How can a small helical binder hold a surface that is mostly oily but edged with charge? Nonpolar side chains must fit closely enough to displace water, while charged ones need compatible neighbors. That is the problem posed by this site on a bacterial HTH arsR-type domain-containing protein. All structures and binding effects here are computed estimates, untested by experiment.

The target sequence: MRDSGSVRVEDLAELSEAECEMLEECKALANRTRLQILHWLKEPHANFAELEQDSAELGVCVGLIQRRAGTSASTISAHLAVLQRAGFLIATRRGQWTYYRRDEARIRHFTDRLHRVL

The starting binder, 77 residues long: MKTVLEKAKEIAYEKVQEAIDHDLSVEAKISVFVEIRELIVEEYGEDNEEKVDRTFEKTIVYMFKLYKKKLKKKKKQ

Predicted starting complex, target first:
């Protein structure tokens, strides 16, 4: 199929900068595991029984997220990286540990834009 | 025989129309993206990530263009 279904350069040039940014955000959310991670991080104390008080304000460490998800550490790290690159997560390093929490302002900004576009 | 992209665009067309007609929640709209990507993965197989990503991108661009066109119709009404 030479002309059907292909994204032409003209088609990409017709998108606003906001729509181009939304494309990357949509790609990050088009995965059930990543949506589940975002859901769990919405209420860390409810979803992670082993959450330590002295680090809870930083978020949830990768090890706890991986244990709850029941998949490999490399798979979870890749999902977290995708969500962080899209702007939905904030990573904080403390010693050997990386903690993730939701960027609620960025998520709300995306959902507001999505509601107006779709 | 329809291509994977044509199948994905058909689902996108239906979902954009539904979103406009029924004012779907943000969660329902996000679920559409998962549904479209899963269909594309089913058609190409998991080992074809480049094809999956490219086809998904084209489908989302198509959805944005459909919505932009339908918004113009709403403003005229």
């Amino acid at each position: 199929m030479r002309d059907s279904g292909s994204v032409r350069v003209e088609d990409l040039a017709e998108l606003s900068e906001a729509e181009c940014e939304m494309l990357e955000e949509c790609k990050a959310l088009a995965n059930r595991t990543r949506l589940q991670i975002l859901h769990w991080l919405k209420e860390p104390h409810a979803n992670f029984a082993e959450l330590e008080q002295d680090s809870a304000e930083l978020g949830v460490c990768v090890g706890l997220i991986q244990r709850r998800a029941g998949t490999s550490a490399s798979t979870i790290s890749a999902h977290l990286a995708v969500l962080q690159r899209a702007g939905f997560l904030i990573a904080t390093r403390r010693g050997q540990w990386t903690y993730y929490r939701r960027d609620e302002a960025r998520i709300r900004h995306f959902t507001d834009r999505l509601h107006r576009v779709l | 025989m329809k291509t994977v992209l044509e199948k994905a665009k058909e689902i996108a067309y239906e979902k954009v129309q539904e979103a406009i007609d029924h004012d779907l929640s943000v969660e329902a709209k996000i679920s559409v993206f998962v549904e479209i990507r899963e269909l594309i993965v089913e058609e190409y197989g998991e080992d074809n990530e480049e094809k999956v990503d490219r086809t998904f991108e084209k489908t989302i661009v198509y959805m944005f263009k459909l919505y932009k066109k339908k918004l113009k119709k709403k403003k005229k009404q």

The binder's helix 2 faces the target's C26, A30, R32, L114 and L118, while helix 3 runs past the target's L15, M22, L23, K27 and V117. Each round mutates the best design so far and is judged against it.

## Round 1: S31A+V61L

What does S31A+V61L do to complex formation? It is predicted to favor it, and both mutations are carried forward. On helix 3, leucine keeps valine's contacts with the target's L12 and L15 and also reaches L23, plausibly filling this oily patch better. Position 31, on helix 2, makes no lasting contact either way, though alanine generally suits helices. Neither mutation can take sole credit.

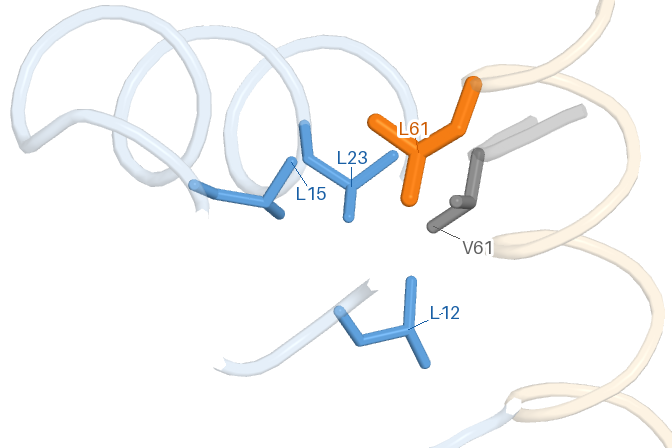
V61L beside the target's L12, L15 and L23, with the old side chain gray, the new one orange and target residues blue. Dashes in these pictures mark polar contacts in a single prediction; only those that persist from model to model count as bonds in the text.

## Round 2: E38Y+E57W

Would passing over E38Y+E57W mean missing a better binder? No, predicted binding declines sharply. The binder's E38, on helix 2, forms a salt bridge with the target's R32, and its E57, on helix 3, forms one with K27. Tyrosine still rests against R32, and tryptophan meets the target's L15 and L23, but both bridges disappear. Bulk apparently cannot replace the paired charges.

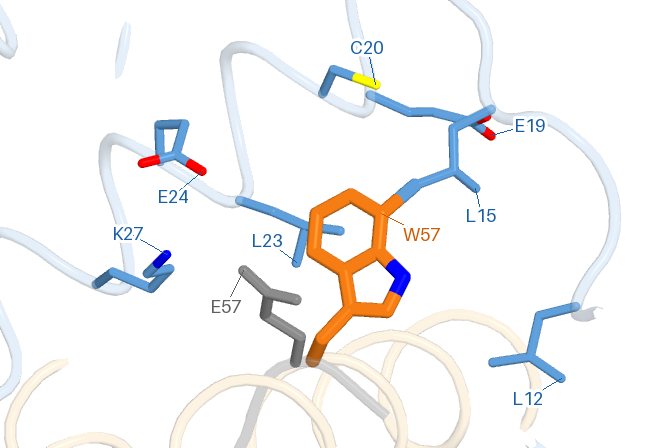
E57W near the target's L15, L23, E24 and K27.

## Round 3: K9R+D53G

Is K9R+D53G helpful or harmful to the complex? Harmful, the prediction says. Position 9, on helix 1, has no steady contact with either side chain. On helix 3, glycine gives up aspartate's faint touch on the target's K27. Glycine's flexibility may also weaken the helix, though the contacts alone explain little.

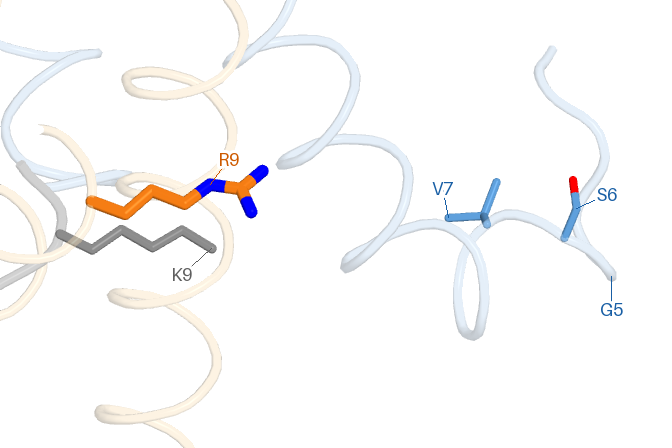
K9R with the target's G5, S6 and V7.

## Round 4: F33E+E38A+E57R

Does F33E+E38A+E57R tend to improve binding or spoil it? It is expected to spoil it badly, and no reliable bound arrangement emerges. The binder's F33, on helix 2, ordinarily nestles among the target's C26, A30, L114 and L118, a poor setting for a charge. Alanine cannot bridge to the target's R32, and arginine could repel its K27. Any of these might contribute.

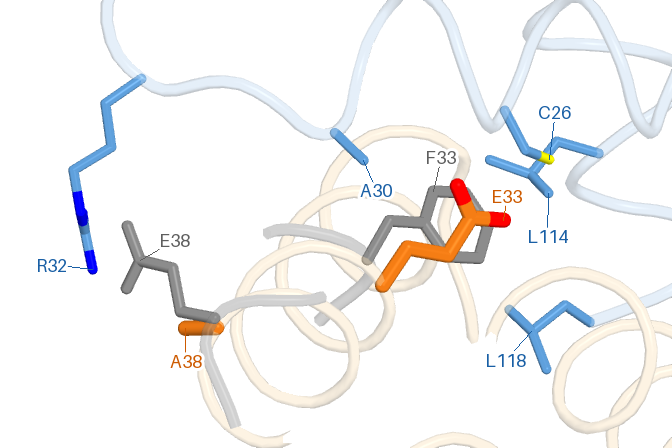
F33E+E38A laid onto the earlier design's pose, near the target's C26, A30, R32, L114 and L118.

## Round 5: F56I+F64Y

Would F56I+F64Y be preferred for engaging the target? No, the best design so far is predicted to bind far better. Both positions lie on helix 3. The binder's F56 covers the target's C26, K27 and A30, whereas isoleucine only grazes A30. Tyrosine at 64 keeps phenylalanine's contacts with the target's M22 and V117 and adds others, including a hydrogen bond to E19. Those gains seemingly cannot offset the losses.

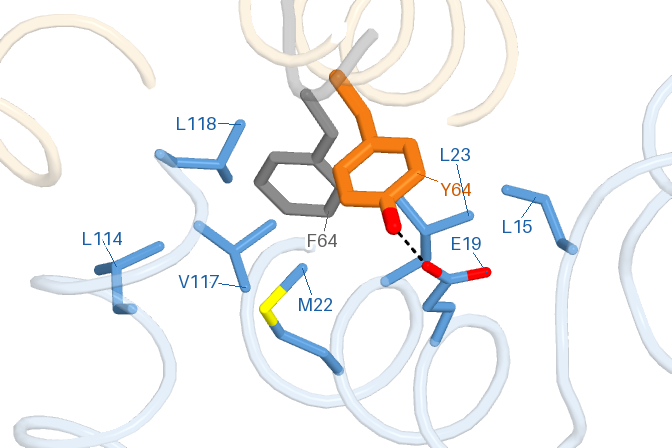
F64Y among the target's E19, M22, L23 and V117.

## Round 6: F33L+E38Q+F64L

How should complex formation respond to F33L+E38Q+F64L? It is predicted to be strongly disfavored. Leucine at 33 retains only the target's C26 from the ring's former partners, and neutral glutamine loses the salt bridge to R32. Leucine at 64 keeps the target's M22 but trades V117 for L118. Even conservative-looking swaps can surrender reach and charge, although their shares of the damage are unknown.

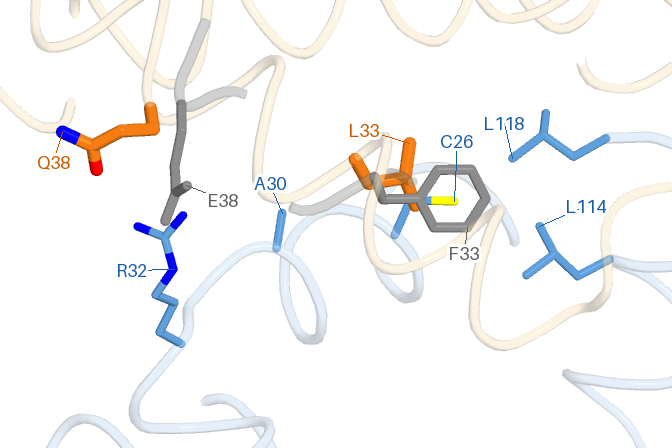
F33L+E38Q near the target's C26, A30, R32, L114 and L118.

## Round 7: Y67I

If we set Y67I aside, do we overlook a better binder? No, modeled binding weakens. The binder's Y67, on helix 3, spans the target's final residues, V117 and L118. Isoleucine reaches only V117, and the binder's F33 and M63 also lose L118. The broad ring probably helps keep this end of the target tucked in.

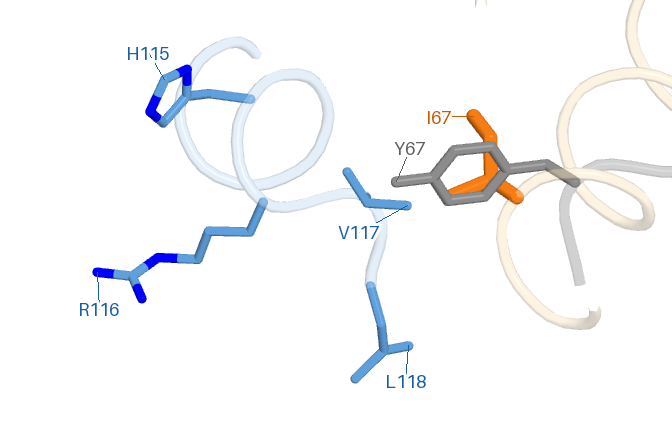
Y67I beside the target's V117 and L118.

## Round 8: E38R

Does E38R harm the complex or help it? It is predicted to do great harm. The salt bridge with the target's R32 gives way to two positive charges close together. Since the mutation comes alone, it is good evidence that this spot favors an acid, consistent with the earlier variants that removed one.

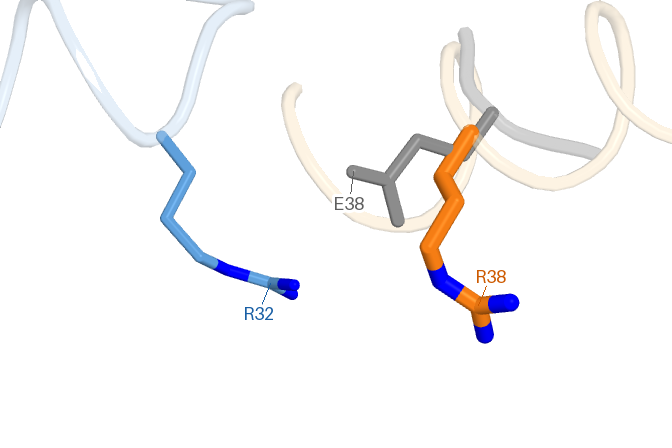
E38R facing the target's R32.

## Round 9: E6M+F64L

Is binding likely to improve or suffer with E6M+F64L? It is predicted to suffer greatly. Position 6, on helix 1, stays clear of the target. Leucine at 64 loses the target's M22 and merely brushes V117 and L118. Its shorter, forked shape is the likelier culprit, as it also features in round 6, but it is never tried alone.

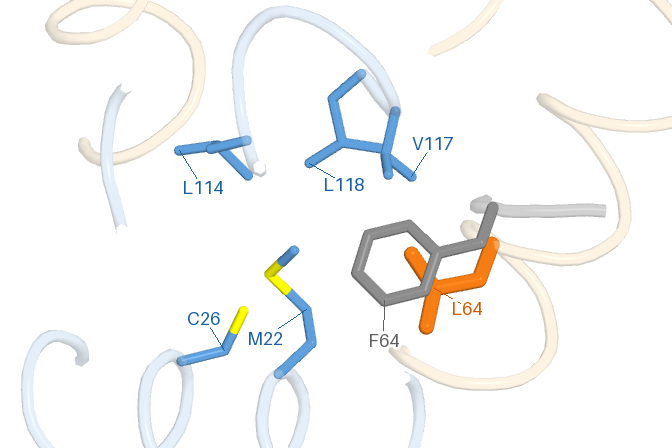
F64L near the target's M22, V117 and L118.

## Round 10: L61M

Which engages the target better, L61M or the best design so far? Neither, by prediction, so leucine stays. Methionine keeps the target's L12 and L15 but lets go of L23, while the binder's F64 picks up the target's E19. The patch seems to accept either nonpolar chain, which cautions against crediting round 1 to the L23 contact alone.

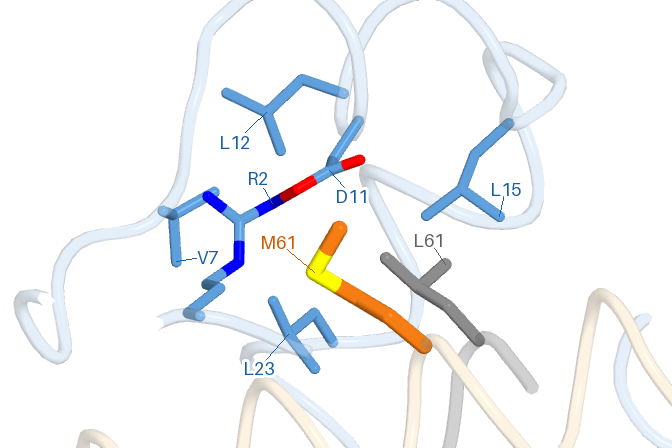
L61M beside the target's L12, L15 and L23.

## Round 11: M63Y+K68P

What would you expect of complex formation with M63Y+K68P? It is computed to be much less favorable. Tyrosine, like methionine, touches the target's L118, but proline removes the salt bridge from the binder's K68 to the target's E19. The binder shifts, and its K29 loses a hydrogen bond to the backbone of the target's L118. Proline may distort helix 3, or the larger ring may force the move.

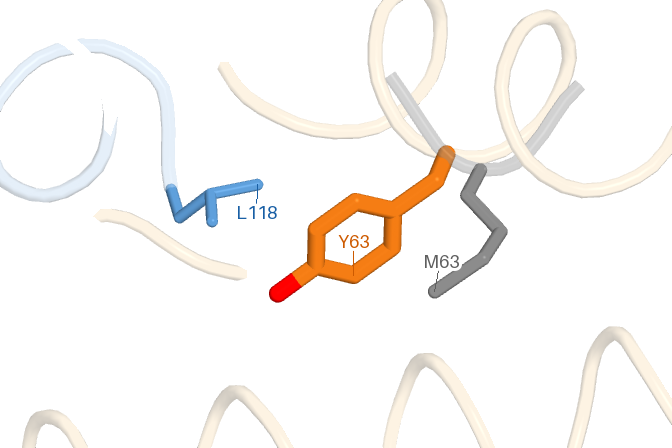
M63Y next to the target's L118.

## Round 12: E38P

Would leaving out E38P cost us a better binder? No, predicted binding falls steeply, and the binder cannot be placed with confidence. Proline has no charge to offer the target's R32 and no backbone NH to sustain helix 2, so it probably undermines both the salt bridge and its support.

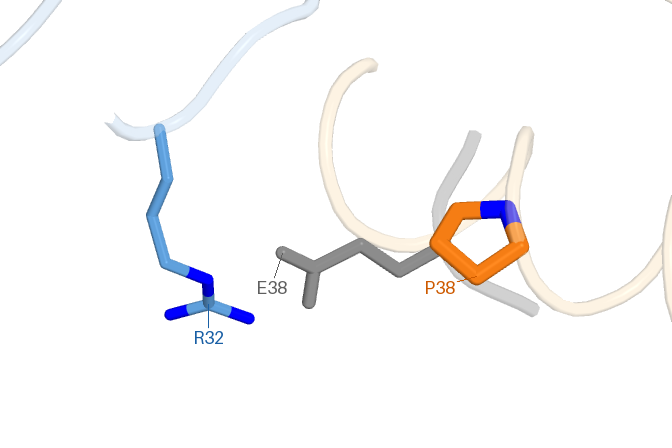
E38P with the target's R32.

## Round 13: E10D

Is E10D good or bad for the complex? It is predicted to help, and it joins the best design so far. The contacts do not explain why: neither acid at this helix 1 position steadily touches the target. The salt bridge between the binder's K68 and the target's E19 even disappears, suggesting that it is dispensable.

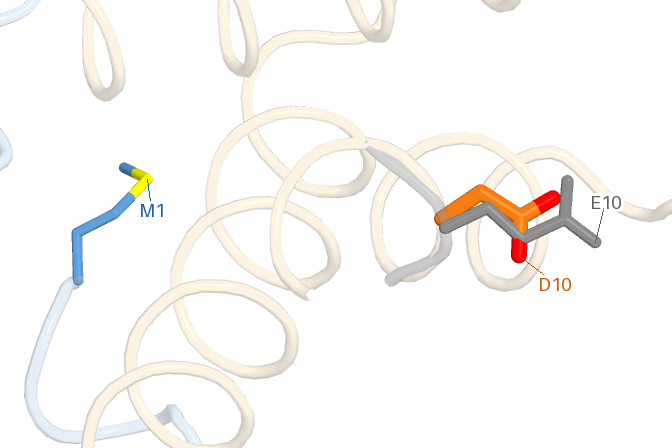
E10D with the target's M1.

## Round 14: F33T

Does F33T strengthen binding or spoil it? The model has it spoiling binding severely. Small, polar threonine only skims the target's A30, abandoning C26, L114 and L118. The binder's F56 also loses the target's C26. With no other mutation present, we can infer that this hollow needs a large nonpolar occupant.

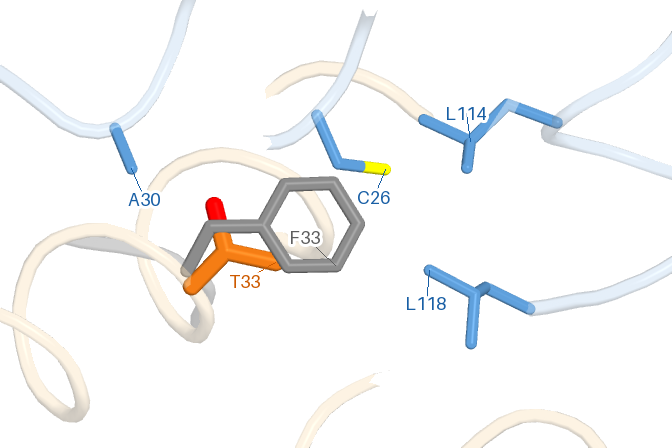
F33T among the target's C26, A30, L114 and L118.

## Round 15: F56I

Would F56I on its own be the preferred partner for the target? No, it is expected to bind far worse. Isoleucine holds none of the ring's contacts with the target's C26, K27 and A30, and gains along helix 2 do not compensate. Reach and a flat face evidently matter. This mutation could account for round 5, leaving the effect of F64Y unresolved.

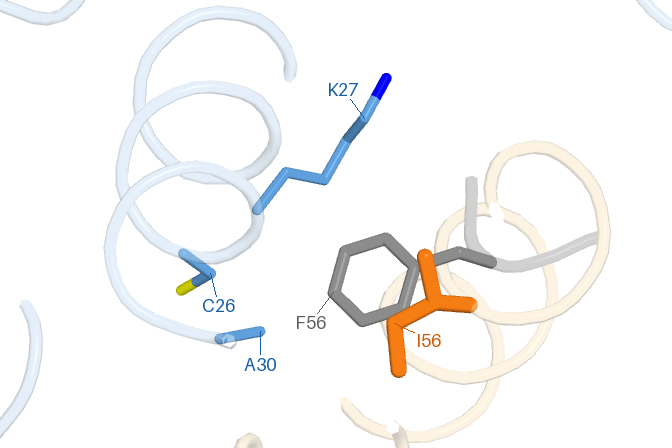
F56I beside the target's C26, K27 and A30.

## Round 16: F33W+D53N

Is complex formation favored or disfavored by F33W+D53N? It is predicted to be disfavored. Tryptophan keeps the target's C26 and L114 and reaches L29 and F110, but loses A30 and L118. Asparagine at 53 brushes the target's K27, as aspartate does. The bigger ring may fit less well, though the lost charge could also count.

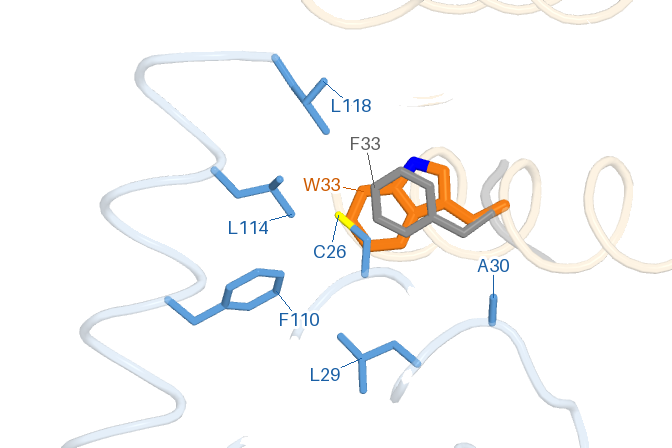
F33W among the target's C26, L29, F110, L114 and L118.

## Round 17: K29R+E50Q+E57F

Is there a better binder to be missed by skipping K29R+E50Q+E57F? No, binding is expected to decline. On helix 2, arginine preserves the hydrogen bond to the target's L118 but loses L114. Glutamine at 50, on helix 3, drops a marginal contact with the target's S4. Phenylalanine at 57 lies against the target's L12, L23 and K27 without a salt bridge. That loss may matter, but is never isolated.

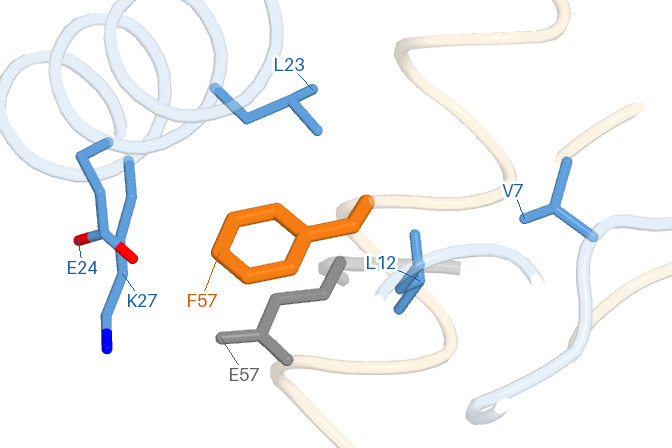
E57F near the target's L12, L23, E24 and K27.

## Round 18: R37A

Will R37A help or hurt the complex? It is predicted to be roughly neutral, so arginine stays. The binder's R37, on helix 2, leans on the target's A30, which alanine hardly reaches. With no salt bridge at stake, this contact appears to contribute little.

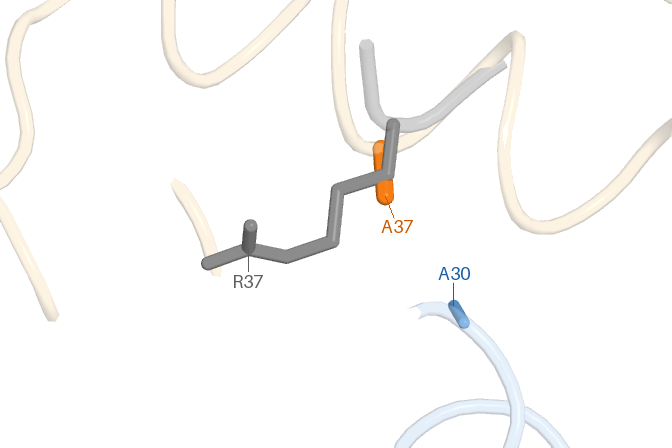
R37A beside the target's A30.

## Round 19: A19I+F64M+K75L

Does A19I+F64M+K75L tend to improve or impair binding? It is predicted to improve it, and all three are kept. On helix 1, isoleucine turns alanine's glancing contact with the target's L118 into real packing. Methionine at 64 retains the target's M22 and V117, perhaps because its flexible chain reaches where leucine's cannot. Position 75, on helix 3, remains out of contact. The credit cannot be divided among them.

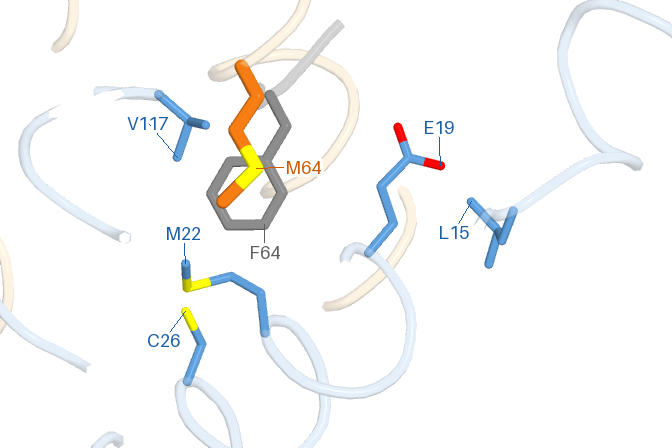
F64M near the target's M22 and V117.

## What does this target want?

The best design overall carries E10D+A19I+S31A+V61L+F64M+K75L. It is predicted to bind far better than the start, and its interface is modeled with confidence.

Its sequence: MKTVLEKAKDIAYEKVQEIIDHDLSVEAKIAVFVEIRELIVEEYGEDNEEKVDRTFEKTILYMMKLYKKKLKKKLKQ

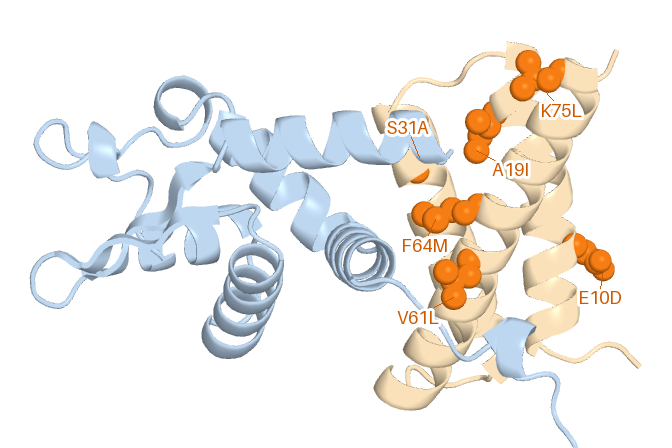
The final complex, with the target pale blue, the binder pale orange and side chains that differ from the start as orange spheres.

The predictions favor phenylalanine at binder positions 33 and 56, flanking the target's C26, and an acid at 38 facing the target's R32. Single mutations support each of these. Glutamate at 57, paired with the target's K27, also looks worth keeping, though that evidence comes only from combinations.

Around the target's V117 and L118, they favor a broad tyrosine at binder position 67, with K29, M63 and possibly I19 helping to enclose the chain end. Binder position 64 accommodates phenylalanine or methionine against the target's M22 and V117, and 61 takes leucine or methionine. Position 37 appears undemanding.

They argue against shrinking the aromatic anchors, placing a positive charge opposite the target's R32, and putting proline in the contacting helices. Leucine at binder position 64, tryptophan at 33 and glycine at 53 are also suspect. In these models, extra contacts count for less than the right shape and charge at a few positions.